# Designing a Helical Binder for a Tryptophan-Centered, Positively Charged Site

A flat, exposed tryptophan offers a binder a wide greasy surface, but here it sits among positively charged side chains. A binder must therefore bury greasy surface and answer charge within the same small area. The target is a DUF2218 domain-containing protein from Roseibium, and the binder is a 94-residue helical miniprotein. Both the structures and the effects below are computed, not measured: each effect comes from comparing a prediction model's interface scores.

Target sequence: MRHSIKTVVQTESARKYLQQLCKHFAHKVPANWTEEAGSVTFPYGDCTMQATESELVIQCETGEPGNIALLKDVIESHLQKFAWRETPQLIWQEHQAAAS

Starting binder sequence: SEANYREADRQFERALRFVERRSRRVGRNLRRAFRFIMRIARAAGIEIDDETMRQIRAVFHRFAEALEEGEDVEEAVDRFLDELFDALEEAAAR

The predicted pose of the binder on its target:
């Protein structure tokens, strides 16, 4: 069973935050990014990010339901640090899909 | 230890006064960010041992020096938060 979460953050700094997040995580885990897209592979799940001029979309997936809280925590803590000027509120959508 | 968490809070309040003299808005946002970071660290069970507290003191020292030297306050805050978060992440890895 694959579990996924998604958050959409309205911000004029989306590209900046994407780069800050990916660059930071690349010190610790595999990460790749461009100006508008990124991916980060944690031991407990995989995250992708897309940035436009006004929107940052972050999606994460895991096969273990207990890892959803970890994924939320790691993304929220790091984003709130980088976004200290605006302190965005993250609202997550959750979804499940069969992984056979 | 809880004593080291309280020392970090005390050092932060000292630094915050310097920031607020430069900008009340930046100070308000910095307080919110710091409180969030420390709340998460506590919830994650991160132990601030003496080694970690030495690192945190160094972070505060560099922050104060940057402000005294006239560095842009928002750039100094960016670096302060990055260094503080790094120190806490290193503690979590132990």
């Amino acid at each position: 069973m694959r579990h996924s979460i998604k958050t959409v953050v309205q911000t004029e700094s989306a590209r900046k935050y994407l780069q800050q997040l990916c660059k930071h995580f690349a010190h610790k885990v595999p990460a790749n990014w461009t100006e508008e897209a990124g991916s980060v592979t944690f031991p407990y799940g995989d995250c992708t990010m897309q940035a436009t001029e006004s929107e940052l979309v972050i999606q994460c997936e895991t096969g273990e339901p207990g890892n959803i809280a970890l994924l939320k925590d790691v993304i929220e803590s790091h984003l709130q640090k980088f976004a200290w000027r605006e302190t965005p509120q993250l609202i997550w959508q959750e979804h499940q899909a069969a992984a056979s | 230890s809880e004593a080291n968490y309280r020392e970090a809070d005390r050092q932060f309040e000292r630094a915050l006064r310097f920031v607020e003299r430069r900008s009340r808005r930046v100070g308000r946002n910095l307080r919110r960010a710091f409180r969030f970071i420390m709340r998460i660290a506590r919830a994650a069970g991160i132990e601030i041992d003496d080694e970690t507290m030495r690192q945190i003191r160094a972070v505060f020292h560099r922050f104060a020096e940057a402000l005294e030297e006239g560095e842009d306050v928002e750039e100094a805050v960016d670096r302060f938060l990055d260094e503080l978060f790094d120190a806490l992440e290193e503690a979590a890895a132990r």

On the target, W84 is the broad aromatic surface. K28, K81 and R85 supply positive charge, H24 and H78 offer polar rings, and L70, D73, V74 and S77 form a mixed patch along a helix. The binder faces this site with its helices 2 and 4. The starting design is the first parent sequence.

## 1. E89Q

Binder E89, on helix 4, hydrogen-bonds to target H24 and H78 and forms a salt bridge with target K28. What happens when a neutral amide of similar size replaces the acid?

Result: The substitution is predicted to be damaging, and the parent sequence stays. The model gives no reliable placement for the mutant, so its contacts cannot be read. A likely reason is the lost negative charge opposite K28.

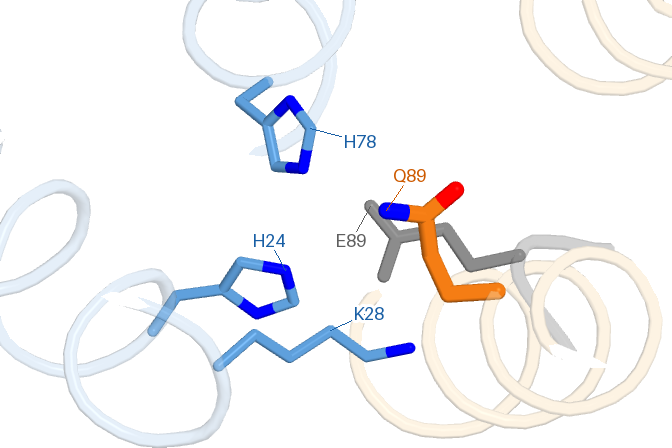
Close-up of E89Q, with the old side chain gray, the new one orange, and target residues H24, K28 and H78 blue. Dashes in these pictures mark polar contacts in a single prediction; the text follows the consensus of the predictions, so the two can differ.

## 2. N29V

Binder N29, on helix 2, lies against target W84 and hydrogen-bonds to the backbone of target R85. Can a purely greasy side chain take its place?

Result: This mutant is inferior by the score, so N29 is kept. Its interface is not predicted with confidence. Valine cannot make the side-chain hydrogen bond, which may account for the loss.

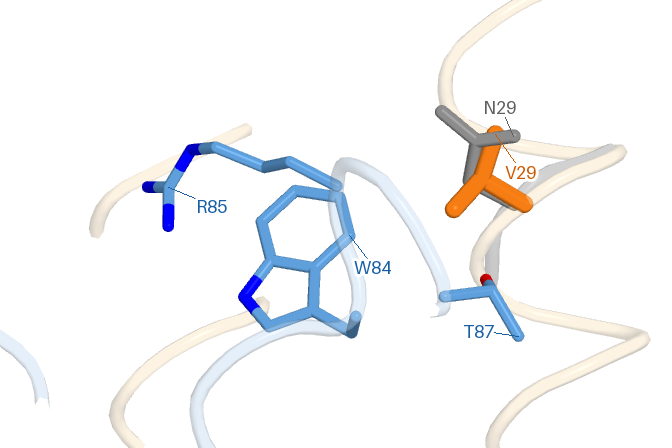
Close-up of N29V, laid onto the earlier design's pose, with target residues W84, R85 and T87.

## 3. V77M

Binder V77, on helix 4, rests on target W84. Does a longer, more flexible greasy side chain serve as well?

Result: The substitution is predicted to impair binding, and V77 remains. No trustworthy set of contacts emerges. Since methionine is also greasy, its greater size may be the problem, though the model does not show this directly.

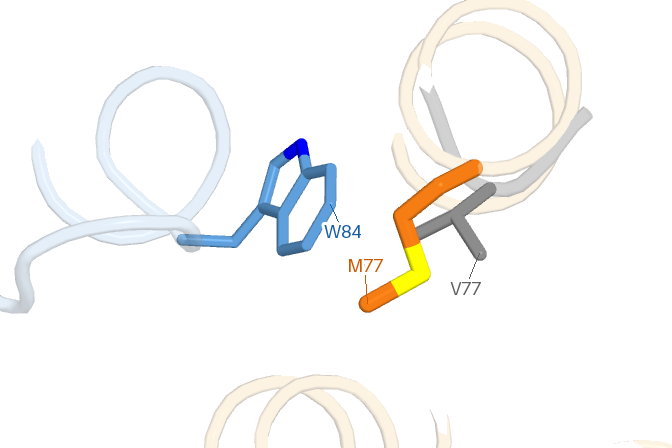
Close-up of V77M, laid onto the earlier design's pose, with target residue W84.

## 4. N29T

Back at binder N29, which touches target W84 and hydrogen-bonds to the backbone of R85, threonine is about as small as valine but keeps a polar group. Is that enough?

Result: No; the substitution is predicted to be deleterious, and the parent sequence is unchanged. The mutant's pose is uncertain. Threonine can still hydrogen-bond, so polarity alone does not appear to satisfy this position.

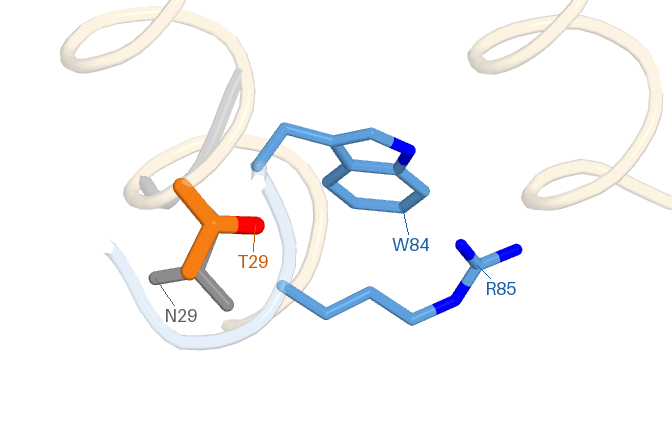
Close-up of N29T, laid onto the earlier design's pose, with target residues W84 and R85.

## 5. D82E

Binder D82, on helix 4, forms a salt bridge with target K81. What does a longer side chain with the same charge do?

Result: The substitution is predicted to be neutral, and D82 is retained. E82 makes only slight contact with K81, and the salt bridge is gone. That the score hardly moves suggests this ion pair contributes little.

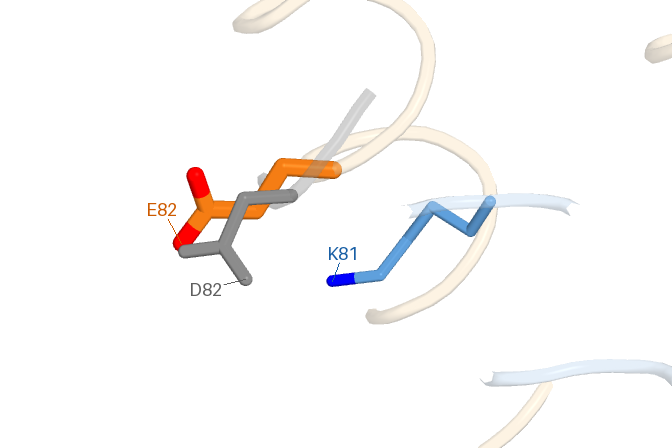
Close-up of D82E, with target residue K81.

## 6. F85I

Binder F85, on helix 4, lies against target H78 and K81. How does a smaller, non-aromatic greasy side chain compare?

Result: The mutant is superior by the score, and I85 enters the parent sequence. I85 touches target H24, K81 and F82, while binder F36 gains contact with K81. Other contacts disappear: R32 with T87, I40 with S77, and the D82–K81 salt bridge. Isoleucine's smaller bulk may fit better here, but with contacts both gained and lost, the cause is not certain.

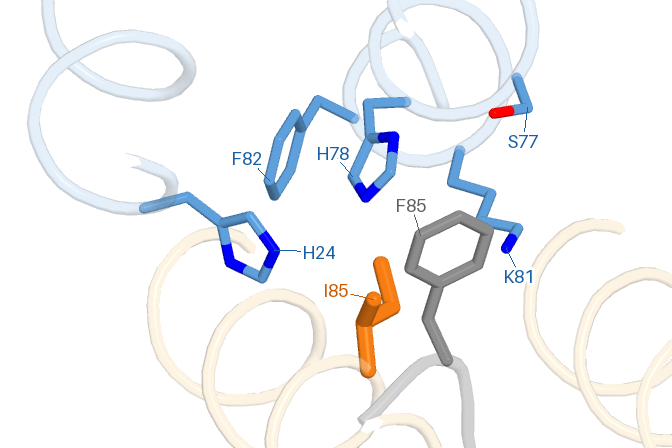
Close-up of F85I, with target residues H24, S77, H78, K81 and F82.

## 7. D78Y

In the new parent sequence, binder D78 on helix 4 forms salt bridges with target K16 and R85 and hydrogen-bonds to W84. Could a large aromatic side chain do better beside that tryptophan?

Result: The substitution is predicted to be severely damaging, and D78 stays. The mutant's binding pose is unresolved. Tyrosine carries no negative charge to answer K16 and R85, a probable reason for the drop.

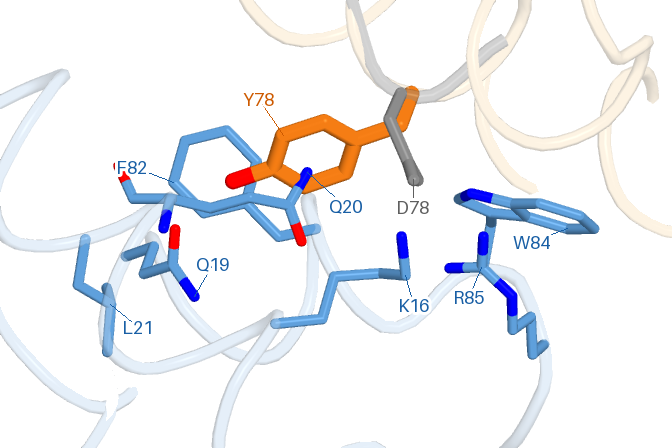
Close-up of D78Y, laid onto the earlier design's pose, with target residues including K16, W84 and R85.

## 8. V77S

Binder V77 still covers part of target W84. What if the side chain becomes small and polar?

Result: Binding is predicted to be strongly impaired, and valine is kept. The model does not commit to an interface. Serine offers less greasy surface to the tryptophan, which plausibly explains the result.

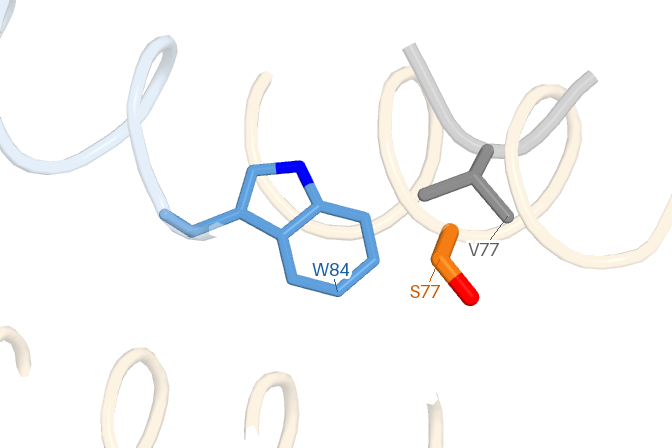
Close-up of V77S, with target residue W84.

## 9. N29Y

In this parent sequence, binder N29 touches target W84, with no hydrogen bond to R85 evident. Would an aromatic ring make more of the tryptophan?

Result: The mutant is far inferior by the score, and N29 remains. Its contacts cannot be assigned reliably. Tyrosine's rigid bulk may be hard to accommodate here, even next to another aromatic residue.

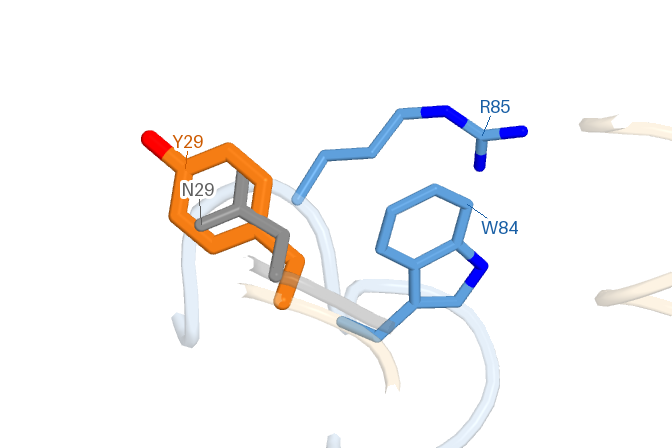
Close-up of N29Y, with target residues W84 and R85.

## 10. E74F

Binder E74, on helix 4, lies against target W84 and forms a salt bridge with R85. Is a greasy aromatic side chain a fair exchange for the acid?

Result: The substitution is predicted to be highly deleterious, and E74 is retained. No dependable pose is found. Phenylalanine leaves R85 without this charged partner, the simplest explanation available.

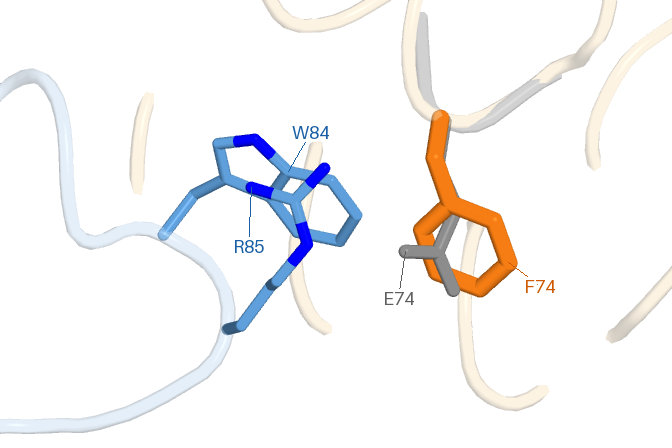
Close-up of E74F, laid onto the earlier design's pose, with target residues W84 and R85.

## 11. N29K

Binder N29 still touches only target W84. What does a long, positively charged side chain do there, with target R85 close by?

Result: The substitution is predicted to be advantageous, and K29 joins I85 in the parent sequence. K29 touches W84 and R85 and hydrogen-bonds to the backbone of R85. Its length and polar end probably let it do both, despite the like charge on R85's side chain.

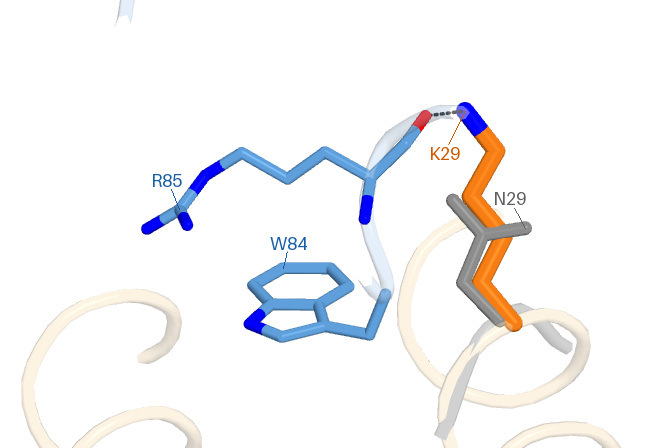
Close-up of N29K, with target residues W84 and R85.

## 12. E89D

Binder E89 hydrogen-bonds to target H24 and H78, and both touches and forms a salt bridge with K28. Does a shorter acid suffice?

Result: The substitution is predicted to impair binding, so E89 stays. D89 keeps both hydrogen bonds and still touches K28, but the salt bridge is lost. The shorter side chain probably reaches K28 less well. Elsewhere, R32 regains T87 and I40 regains S77, while F36 loses K81.

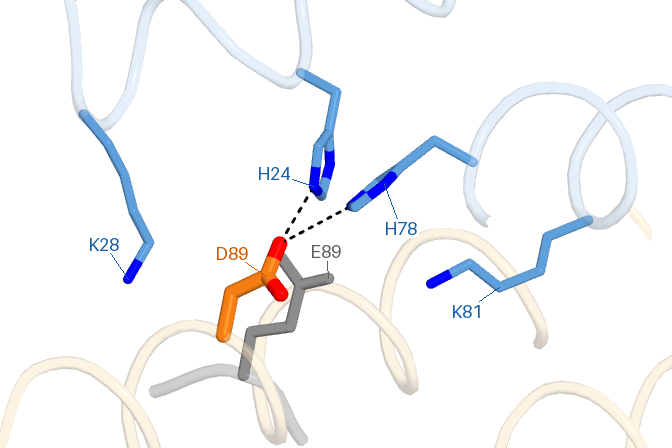
Close-up of E89D, with target residues H24, K28, H78 and K81.

## 13. E89Q

The neutral amide returns at binder E89, now alongside K29 and I85. The glutamate's partners are still target H24, H78 and K28. Does the new background change the answer?

Result: The mutant is far inferior by the score, a larger drop than in the starting design, and the parent sequence is kept. The pose is again unreliable. Loss of charge opposite K28 remains the likely reason; why the penalty grows is unclear.

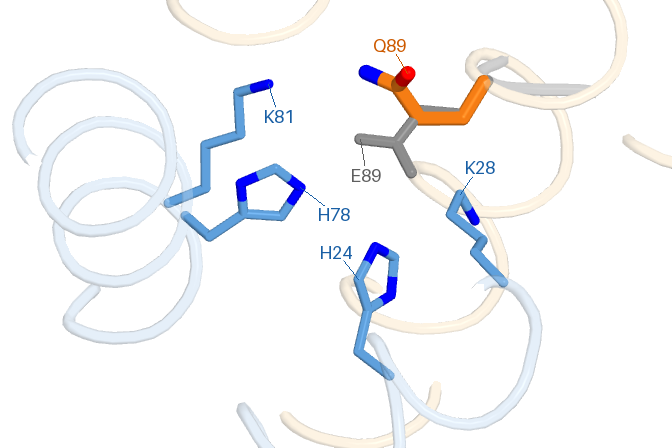
Close-up of E89Q, laid onto the earlier design's pose, with target residues H24, K28, H78 and K81.

## 14. F18R

Binder F18, on helix 1, has no steady contact with the target. What follows from exchanging it for a large, charged side chain?

Result: The substitution is predicted to be tolerated, and F18 is kept. R18 makes no steady target contact either, which fits the absence of a clear effect.

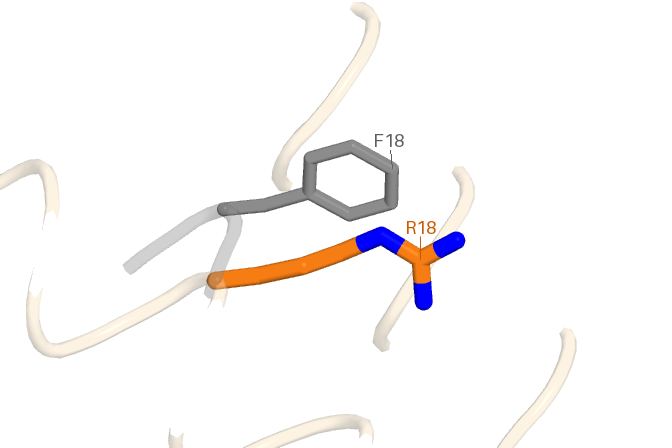
Close-up of F18R, with no target residue close enough to be drawn.

## 15. E89L

Binder E89 has its hydrogen bonds to target H24 and H78 and its salt bridge with K28. What if a greasy side chain of moderate size stands there instead?

Result: The substitution is predicted to be severely damaging, and E89 remains. The model offers no firm interface. Leucine can neither pair with K28's charge nor hydrogen-bond to the histidines through its side chain.

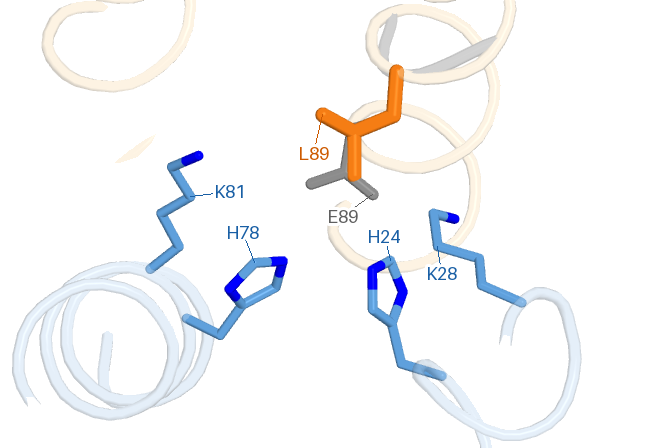
Close-up of E89L, laid onto the earlier design's pose, with target residues H24, K28, H78 and K81.

## 16. I40Y

Binder I40, on helix 2, makes only marginal contact with target K81. What can a larger aromatic side chain with a polar end reach?

Result: The mutant is far superior by the score, and Y40 joins K29 and I85 in the parent sequence. Y40 touches target L70, D73, V74, S77 and H78. The whole pose shifts: K29 and R32 gain T87, and R32 hydrogen-bonds to Q80, while F36 loses K81, D78 loses K16 and I85 loses H24. Tyrosine's broad, partly polar surface suits this mixed patch, though the shift may also contribute.

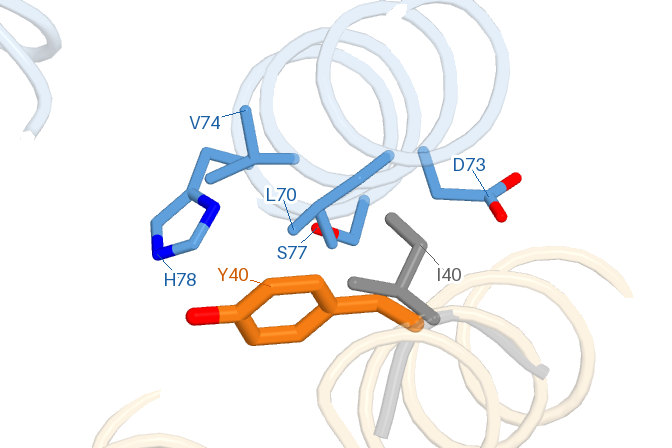
Close-up of I40Y, with the old binder laid onto the new pose and target residues L70, D73, V74, S77 and H78.

## 17. F36H

Binder F36, on helix 2, lies against target E76 and Q80. Is a smaller, more polar ring a suitable replacement?

Result: Binding is predicted to be strongly impaired, and F36 is kept. H36 hydrogen-bonds to E76 and touches E76, S77 and Q80, while I37 loses K81. These local contacts look adequate, so they do not explain the size of the drop; reduced greasy surface is one possibility.

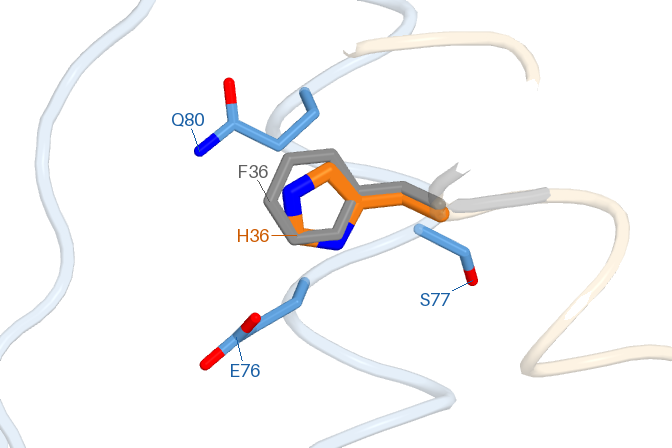
Close-up of F36H, with target residues E76, S77 and Q80.

## 18. Y40R

Binder Y40 spans target L70, D73, V74, S77 and H78. Would a positive charge, able to pair with D73, serve better?

Result: The substitution is predicted to be highly deleterious, and Y40 stays. R40 does form a salt bridge with D73 and touches S77, but it loses L70, V74 and H78 and sits near the like charge of K81. The new ion pair apparently does not repay the lost aromatic surface.

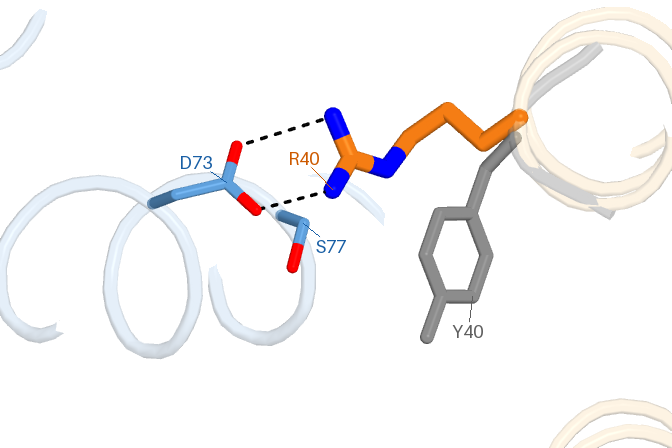
Close-up of Y40R, with the old binder laid onto the new pose and target residues D73 and S77.

## 19. V77K

Binder V77 rests on target W84. Can a long, charged side chain replace it?

Result: The mutant is far inferior by the score, and V77 is retained. Its pose is not resolved. Lysine puts a positive charge where a greasy contact was, in a region that already holds R85.

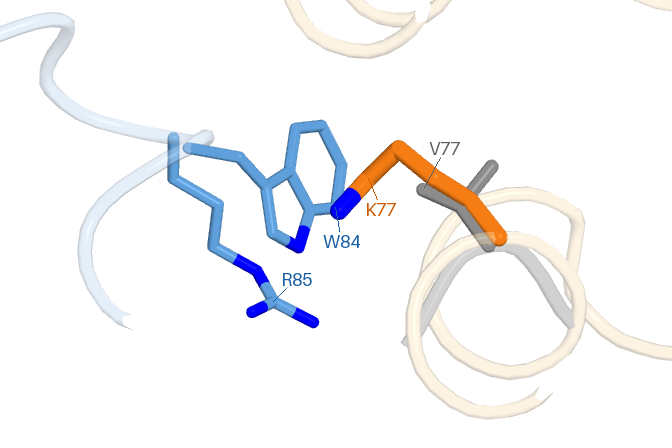
Close-up of V77K, laid onto the earlier design's pose, with target residues W84 and R85.

## The resulting design

The best design overall is the I40Y mutant, which carries N29K/I40Y/F85I relative to the start. It is far superior to the starting design by the score, and its interface is predicted with confidence.

Final binder sequence: SEANYREADRQFERALRFVERRSRRVGRKLRRAFRFIMRYARAAGIEIDDETMRQIRAVFHRFAEALEEGEDVEEAVDRFLDELIDALEEAAAR

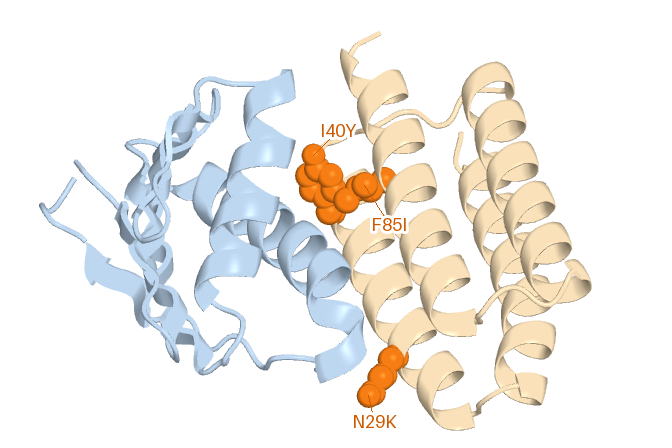
The whole final complex, with the target pale blue, the binder pale orange, and the side chains that differ from the start shown as orange spheres.

## What this target wants from a binder

The predictions favor surrounding target W84 with modest greasy side chains and placing acids beside its positively charged neighbors. Binder V77 is best left as valine: methionine, serine and lysine all score worse. V26 and L81 also touch W84, but they are untested.

Negative charge matters at three positions on helix 4. E74 and D78 pair with target R85, and the one aromatic replacement tried at each is strongly disfavored. E89 needs both its charge and its length, since glutamine, leucine and the shorter aspartate all score worse. D82 is more forgiving, as glutamate is tolerated there.

On helix 2, position 29 favors a long, flexible, polar side chain. Lysine beats asparagine, while valine, threonine and tyrosine all fall short. Position 40 favors tyrosine's broad aromatic surface over isoleucine or arginine, although the gain over isoleucine comes with a shifted pose. F36 is preferred to histidine, for reasons the contacts leave open. At position 85 on helix 4, isoleucine outscores phenylalanine.

What to avoid, then, is removing an acid that faces K28 or R85, putting polar or charged groups at V77, or giving up aromatic surface at position 40 for a single ion pair. A new contact does not guarantee a better score, and whether any of these designs truly binds remains unknown.